# Side-chain swaps in a minibinder for a pyruvate dehydrogenase subunit

The target is the dihydrolipoyllysine-residue acetyltransferase component of the pyruvate dehydrogenase complex from Actinomycetes.

Target sequence: MSGAENTVDIHVPDFGHGLTDALVVEWLVSVGDVVERGDVVAVLETDKSSVELMAERAGTVVEIVVGARSITTSGSVLYKLDERR

Starting minibinder: SPANLPPAGLERWLAERRERRARIHGLLDELDEAARRGDAGRAGEILEQAVAAAEGPTDHDFLIMVLNKLMAKYPEQPEFARQAREVIAFLRAQ

Predicted structure:
């Protein structure tokens, strides 16, 4: 079965306060892991706060686009899920 | 890596991280204000505390990111820029 048919891009959230950048501190999941809604998948850091990023939907992690110790921006693709359940 | 911890270990890792991050973010808010005012003495004290609170390479990367941003935010504060560059050099040597 093709993962591309059910693959969803998960974007870096809007951090507010005019902030656009965040450091990806750590991934708490790896490619191939199944996540459920509410699971913490990564820790991001902005100038103002630490963000424990939760999965908003269930699926299998198929790609981590921005790795740990990399800076990313709000609106960019952060990781990808396969929602086939 | 925290990705390999069992659930209880991961929750403890997250909890300890939350406490450390809250302390560091509080210090950086104070640093922003000290830099804005040009209060080099206070900025130096805060920088020492922030370095002491940081644990591991990702805390160091985070401090470097914020210090670079604060130097850019307050270009009229050359003493702060000097202090920040010294701390960045120190953190990169760790």
């Amino acid at each position: 079965m093709s993962g591309a048919e059910n693959t969803v891009d998960i974007h870096v959230p809007d951090f507010g306060h005019g902030l656009t950048d965040a450091l990806v501190v750590e991934w708490l999941v790896s490619v191939g892991d199944v996540v459920e809604r509410g699971d913490v998948v990564a820790v991001l850091e902005t100038d103002k706060s630490s963000v424990e990023l939760m999965a908003e939907r269930a699926g299998t992690v198929v790609e981590i686009v921005v790795g740990a110790r990399s800076i990313t921006t709000s609106g960019s693709v952060l990781y990808k899920l396969d929602e086939r359940r | 890596s925290p990705a390999n911890l069992p659930p209880a270990g991961l929750e403890r890792w997250l909890a300890e991280r939350r406490e450390r991050r809250a302390r560091i973010h509080g210090l950086l808010d104070e640093l922003d204000e000290a830099a804005r005012r040009g209060d080099a003495g206070r900025a130096g004290e805060i920088l020492e505390q922030a370095v002491a609170a940081a644990e591991g390479p990702t805390d160091h990367d985070f401090l470097i990111m914020v210090l670079n941003k604060l130097m850019a935010k307050y270009p009229e504060q050359p003493e702060f820029a000097r202090q920040a560059r010294e701390v960045i050099a120190f953190l990169r040597a760790q």

Every structure and binding effect described here is predicted by computation, and none is measured.

Candidate 1. Problem: On the binder's first helix, R17 rests against target V25 and V43, R21 reaches target S50, and both form salt bridges with target E45. What does R17→K/R21→K do? Solution: The prediction is about level, and the starting design remains the parent sequence. K21 keeps the arginine's contacts, while K17 finds no steady partner, suggesting that R17 contributes little despite its salt bridge.

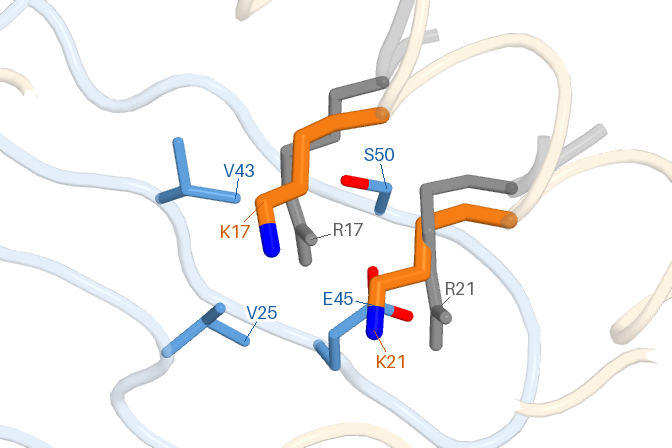
R17→K/R21→K near target V25, V43, E45 and S50, with old side chains gray, new ones orange and target residues blue. The close-ups each come from a single predicted structure, whose polar contacts are dashed; the text goes by what most predictions agree on, which may be fewer bonds.

Candidate 2. Problem: M65, on the binder's third helix, touches only I71 of the target. How does M65→F fare? Solution: It scores above the parent sequence and replaces it. F65 keeps target I71 and adds D21, A22, L23 and T46, so the broad, rigid ring probably covers this patch better than methionine. Elsewhere, binder D32 gains a salt bridge to target K48, while binder R17 loses its bridge to target E45.

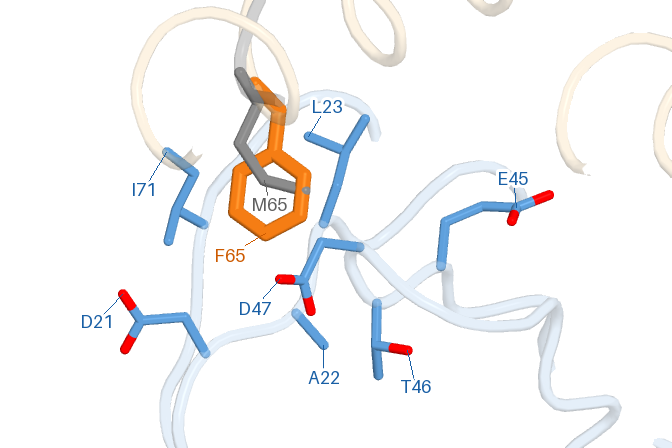
M65→F beside target D21, A22, L23, T46 and I71.

Candidate 3. Problem: Binder R17 now only grazes target V25 and V43, while R21 still pairs with target E45. What follows from R17→H/R21→M? Solution: The predicted gain is large, and both swaps are kept. H17 lies against target V43 and hydrogen-bonds to E45, and M21 rests on that same glutamate. Binder W13 also gains contact with target V43, and binder F62 with target T46. Shorter side chains may help both helices settle, though neither swap can be credited alone.

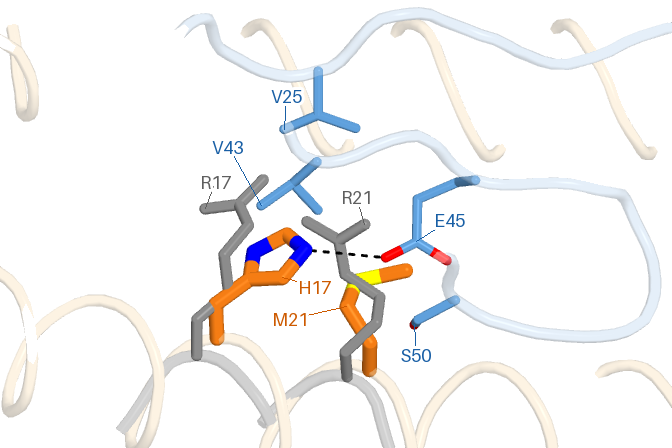
R17→H/R21→M near target V25, V43, E45 and S50.

Candidate 4. Problem: On the binder's first helix, W13 lies against target E26 and V43, and D29 brushes target K48. What happens with W13→A/D29→A? Solution: The modelled interaction gets much weaker, so the parent sequence stays. Neither alanine holds a steady contact, and binder P2, A3 and L10 lose contacts with the target's L28–V29 loop. Removing the large tryptophan ring is the likelier cause, but the pair leaves that unproven.

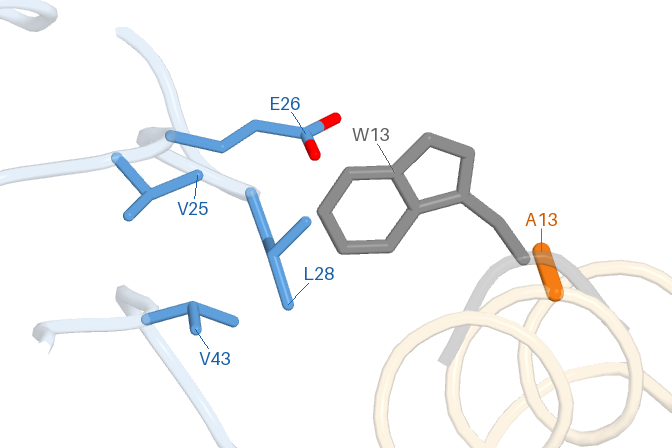
W13→A beside target V25, E26, L28 and V43.

Candidate 5. Problem: Binder L14, on the first helix, touches target L28, and P57, on the third, touches target R69. Where does L14→S/P57→I land? Solution: It comes out far behind in the prediction and is dropped. I57 still meets target R69, but S14 leaves target L28 and only skims E52. Binder P2, A3 and F62 each lose a contact too. A small polar serine plausibly leaves a hydrophobic patch uncovered, although replacing proline could also disturb the third helix.

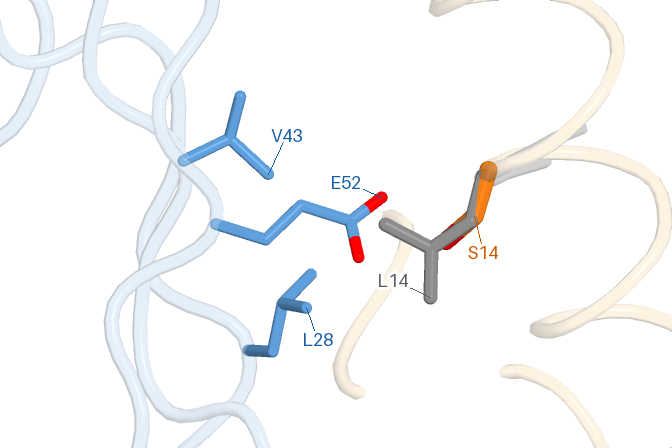
L14→S near target L28, V43 and E52.

Candidate 6. Problem: L10, on the binder's first helix, leans on target L28, and T58, on the third, meets target V25. What is the effect of L10→K/T58→S? Solution: The modelled interaction gets stronger, and this becomes the parent sequence. K10 still touches target L28 and adds a hydrogen bond to its backbone, S58 makes only glancing contacts, and binder L14 gains target V40 and E52. Lysine may suit this loop by combining a greasy stem with a polar tip, though the swaps are not separated.

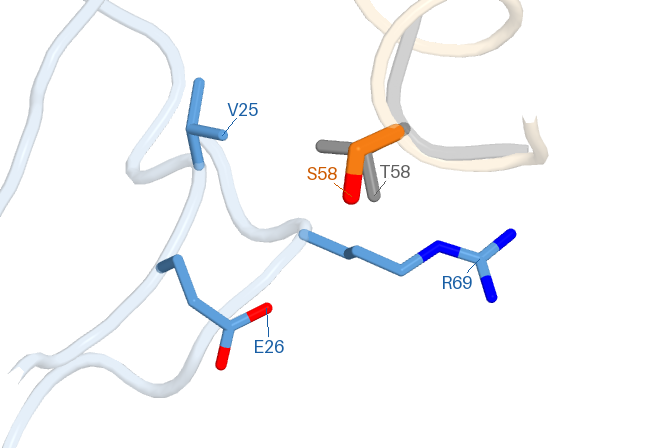
T58→S beside target V25, E26 and R69.

Candidate 7. Problem: On the binder's third helix, F62 covers target E45 and T46, and F65 covers target D21, A22, T46 and I71. How does F62→H/F65→K compare? Solution: It scores below the parent sequence and is set aside. K65 forms salt bridges with target D21 and D47 and still touches A22 and I71, while H62 keeps only target E45. Both lose target T46, suggesting that the new charge pairs do not repay the lost phenyl packing.

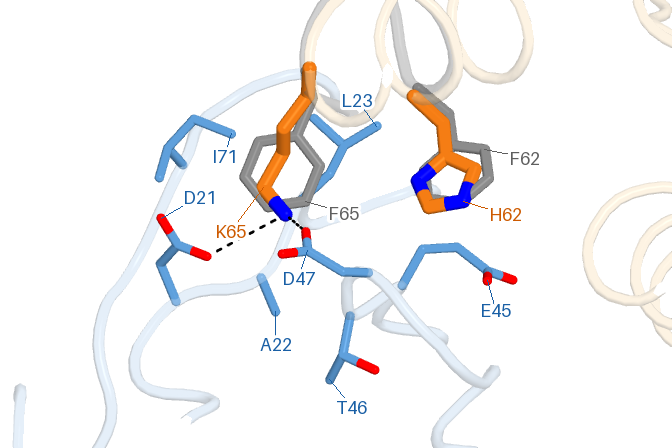
F62→H/F65→K among target D21, A22, E45, T46, D47 and I71.

Candidate 8. Problem: Binder M21 rests on target E45, and H25, a turn further along, hydrogen-bonds to that glutamate and touches target K48 and S49. What does M21→S/H25→M bring? Solution: A predicted loss leaves the parent sequence in place. S21 hydrogen-bonds to target E45, while M25 touches target E45, S49 and S50 without such a bond. Binder K69 also loses its salt bridge to target D47. Polar and nonpolar roles apparently cannot simply trade places here.

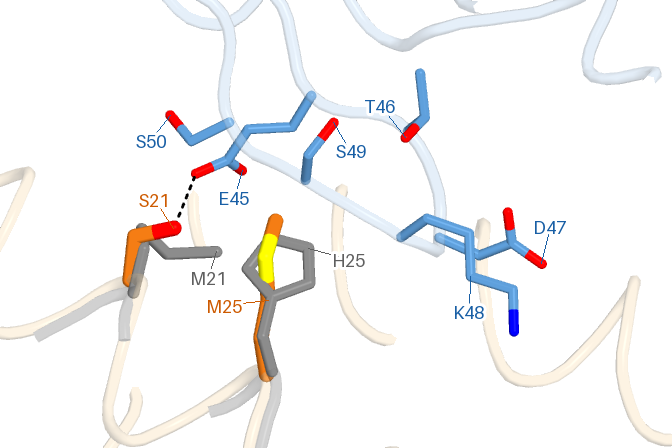
M21→S/H25→M along target residues E45 to S50.

Candidate 9. Problem: Binder H17 hydrogen-bonds to target E45, and F65 spans target D21, A22, T46 and I71. What if H17→R/F65→M restores the starting residues? Solution: The candidate comes out behind in the prediction and is not kept. R17 regains target V25 and V43 and a salt bridge to E45, but M65 touches only target I71. Given candidate 2, losing the ring probably explains at least part of the decline.

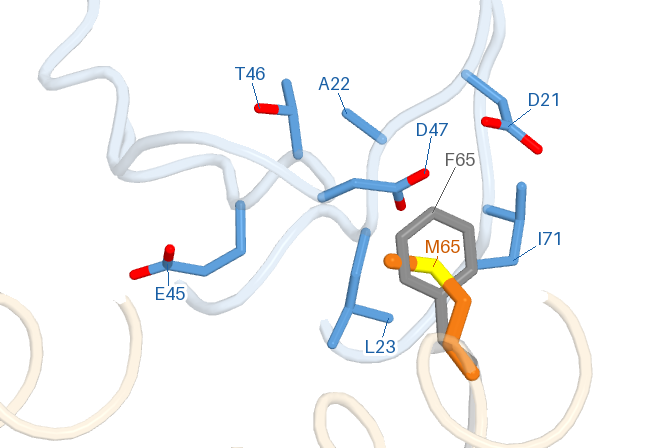
F65→M beside target D21, A22, T46 and I71.

Candidate 10. Problem: D61, on the binder's third helix, forms a salt bridge with target R69. Does lengthening it with D61→E matter? Solution: The modelled interaction is essentially unchanged, and D61 stays. E61 touches target R69 without the bridge, while binder S58 gains a hydrogen bond to target E26 and contact with R69. These changes may cancel, or the bridge may be worth little.

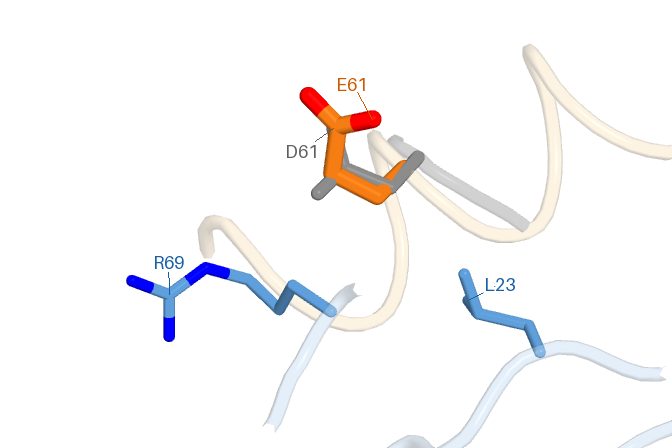
D61→E near target L23 and R69.

Candidate 11. Problem: Binder S58 only brushes target L23, V25, E26 and R69. What does the bulkier S58→H do? Solution: It scores about level with the parent sequence, which is retained. H58 settles against target V25, E26 and R69 and hydrogen-bonds to E26. The contacts do not explain why this fuller fit brings no predicted gain.

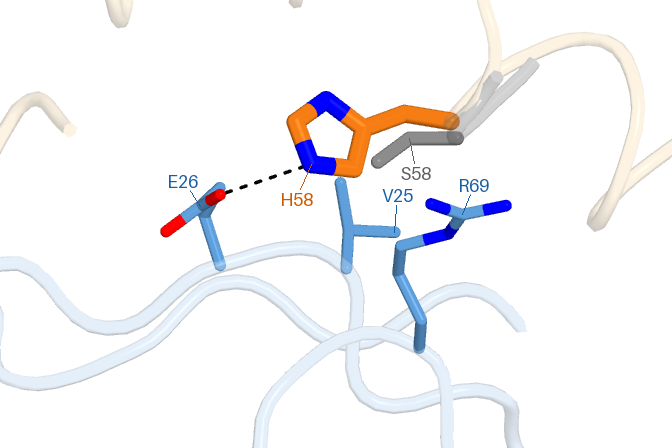
S58→H beside target V25, E26 and R69.

Candidate 12. Problem: D32, on the binder's first helix, forms a salt bridge with target K48, and K69, on the third, bridges target D21 and D47. How does D32→N/K69→R turn out? Solution: The prediction hardly moves, and neither swap is adopted. R69 on the binder keeps both bridges, N32 has no steady partner, and binder V66 loses target D47. The charge pair at binder position 32 seems dispensable in this setting.

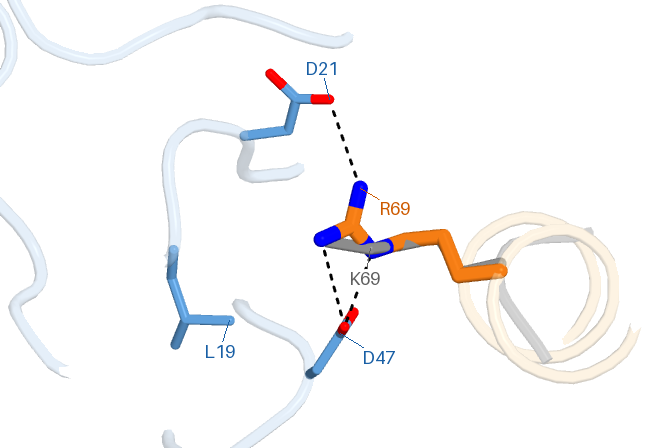
K69→R near target L19, D21 and D47.

Candidate 13. Problem: H60, on the binder's third helix, has no steady target contact, while K69 pairs with target D21 and D47. What comes of H60→V/K69→R? Solution: The prediction is a near tie, so the parent sequence stands. V60 stays out of the interface, the arginine holds both bridges, and binder V66 again loses target D47. Either positive side chain appears to serve these two acids.

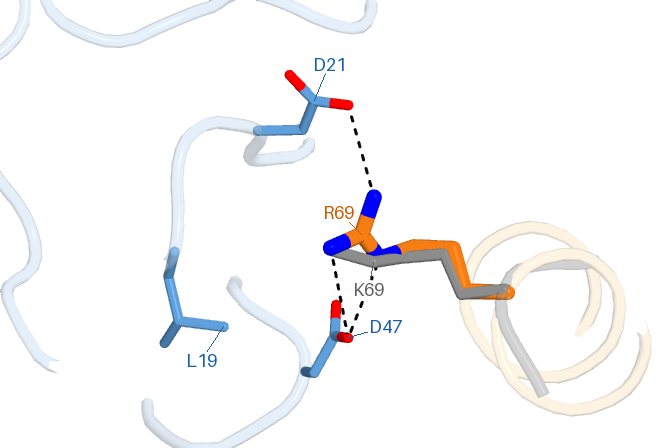
K69→R with target L19, D21 and D47 alongside.

Candidate 14. Problem: A3, in the binder's opening loop, touches target L28 and V29, and D61 pairs with target R69. What happens with A3→F/D61→W? Solution: The modelled interaction gets weaker, and both swaps are discarded. F3 adds target S30 and a backbone-to-backbone hydrogen bond with target W27, and W61 lies on target R69 with no salt bridge. Binder P57 loses target R69, and binder K69 loses its bridge to target D47. The added bulk may unsettle the third helix, but either ring could be responsible.

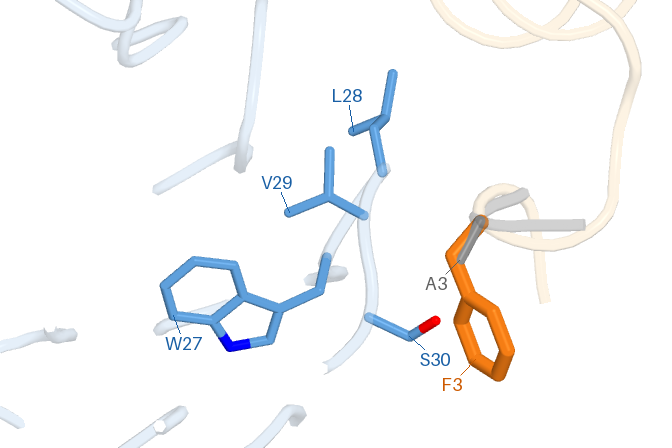
A3→F along target W27, L28, V29 and S30.

Candidate 15. Problem: Binder H17 hydrogen-bonds to target E45, and K69 bridges target D21 and D47. How does H17→F/K69→R perform? Solution: It scores below the parent sequence and goes no further. F17 touches target V25, V43 and E45 but cannot make the hydrogen bond, while the arginine keeps both bridges. Since K69→R is tolerated in two other pairings, the likelier trouble is a nonpolar ring against the charged glutamate.

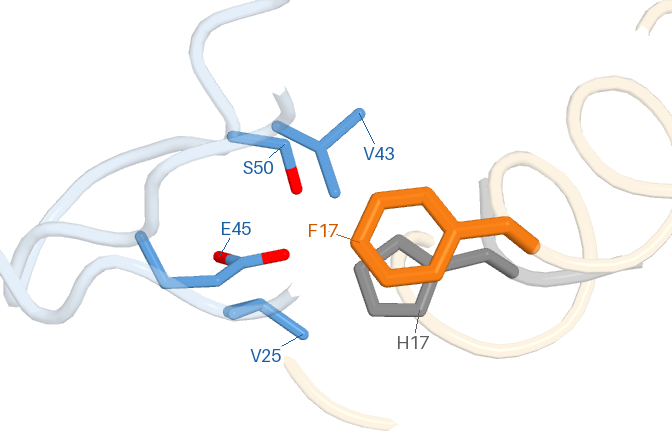
H17→F near target V25, V43, E45 and S50.

Candidate 16. Problem: Binder L14 sits among target L28, V40 and E52, and F62 covers target E45 and T46. What does L14→Y/F62→N change? Solution: The predicted loss is large, and the parent sequence is kept. Y14 touches target V43 and hydrogen-bonds to E52 but leaves L28 and V40. N62 loses target T46, and binder H17 loses its hydrogen bond to target E45. Poorer hydrophobic packing at either site could be the cause, echoing candidates 5 and 7.

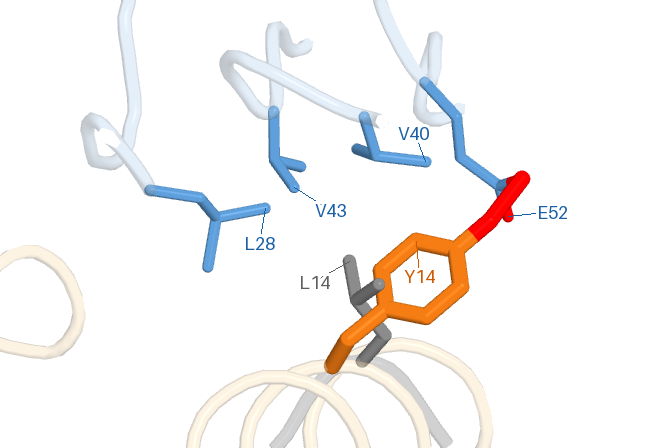
L14→Y among target L28, V40, V43 and E52.

Candidate 17. Problem: On the binder's first helix, R18 forms a salt bridge with target E52, and H25 hydrogen-bonds to target E45 while touching K48 and S49. Where does R18→K/H25→Q end up? Solution: It falls behind in the prediction and is not adopted. K18 scarcely reaches target E52. Q25 hydrogen-bonds to target E45 and the T46 backbone but leaves K48 and S49, and binder K69 loses its bridge to target D47. Arginine's reach, histidine's flat ring or both may matter.

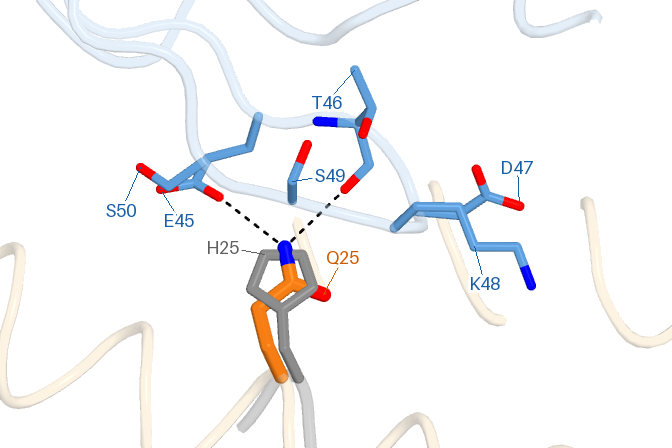
H25→Q along target residues E45 to S50.

The best design overall is candidate 6, which carries L10→K/R17→H/R21→M/T58→S/M65→F. It comes out far ahead of the start in the prediction, with a confidently modelled interface.

Final sequence: SPANLPPAGKERWLAEHRERMARIHGLLDELDEAARRGDAGRAGEILEQAVAAAEGPSDHDFLIFVLNKLMAKYPEQPEFARQAREVIAFLRAQ

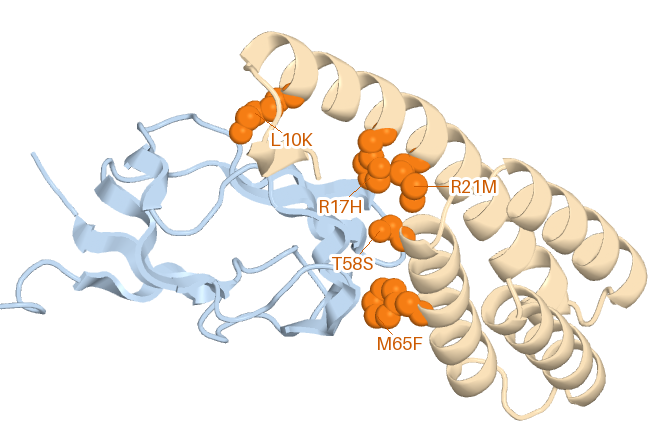
The whole final complex, with the target pale blue, the binder pale orange and side chains that differ from the start as orange spheres.

What does this target want from a binder? The predictions favor hydrophobic packing from two helices. The clearest case is phenylalanine at binder position 65, over target D21, A22, T46 and I71. Paired swaps also point to W13 against target E26 and V43, L14 against target L28 and V40, and F62 against target E45 and T46.

Around target E45, the favored binder arrangement is hydrogen-bonding histidines at 17 and 25 with methionine at 21. The best model also places binder K10 at the backbone of target L28 and binder R18 at target E52. Lysine or arginine at binder position 69 suits target D21 and D47, while binder positions 32, 58, 60 and 61 tolerate some change.

The predictions disfavor candidates that shrink the hydrophobic anchors or make them polar, put phenylalanine at binder position 17, replace H25, or add large rings at 3 and 61 together. An extra salt bridge or hydrogen bond is no assurance of a predicted gain, especially when it costs existing packing.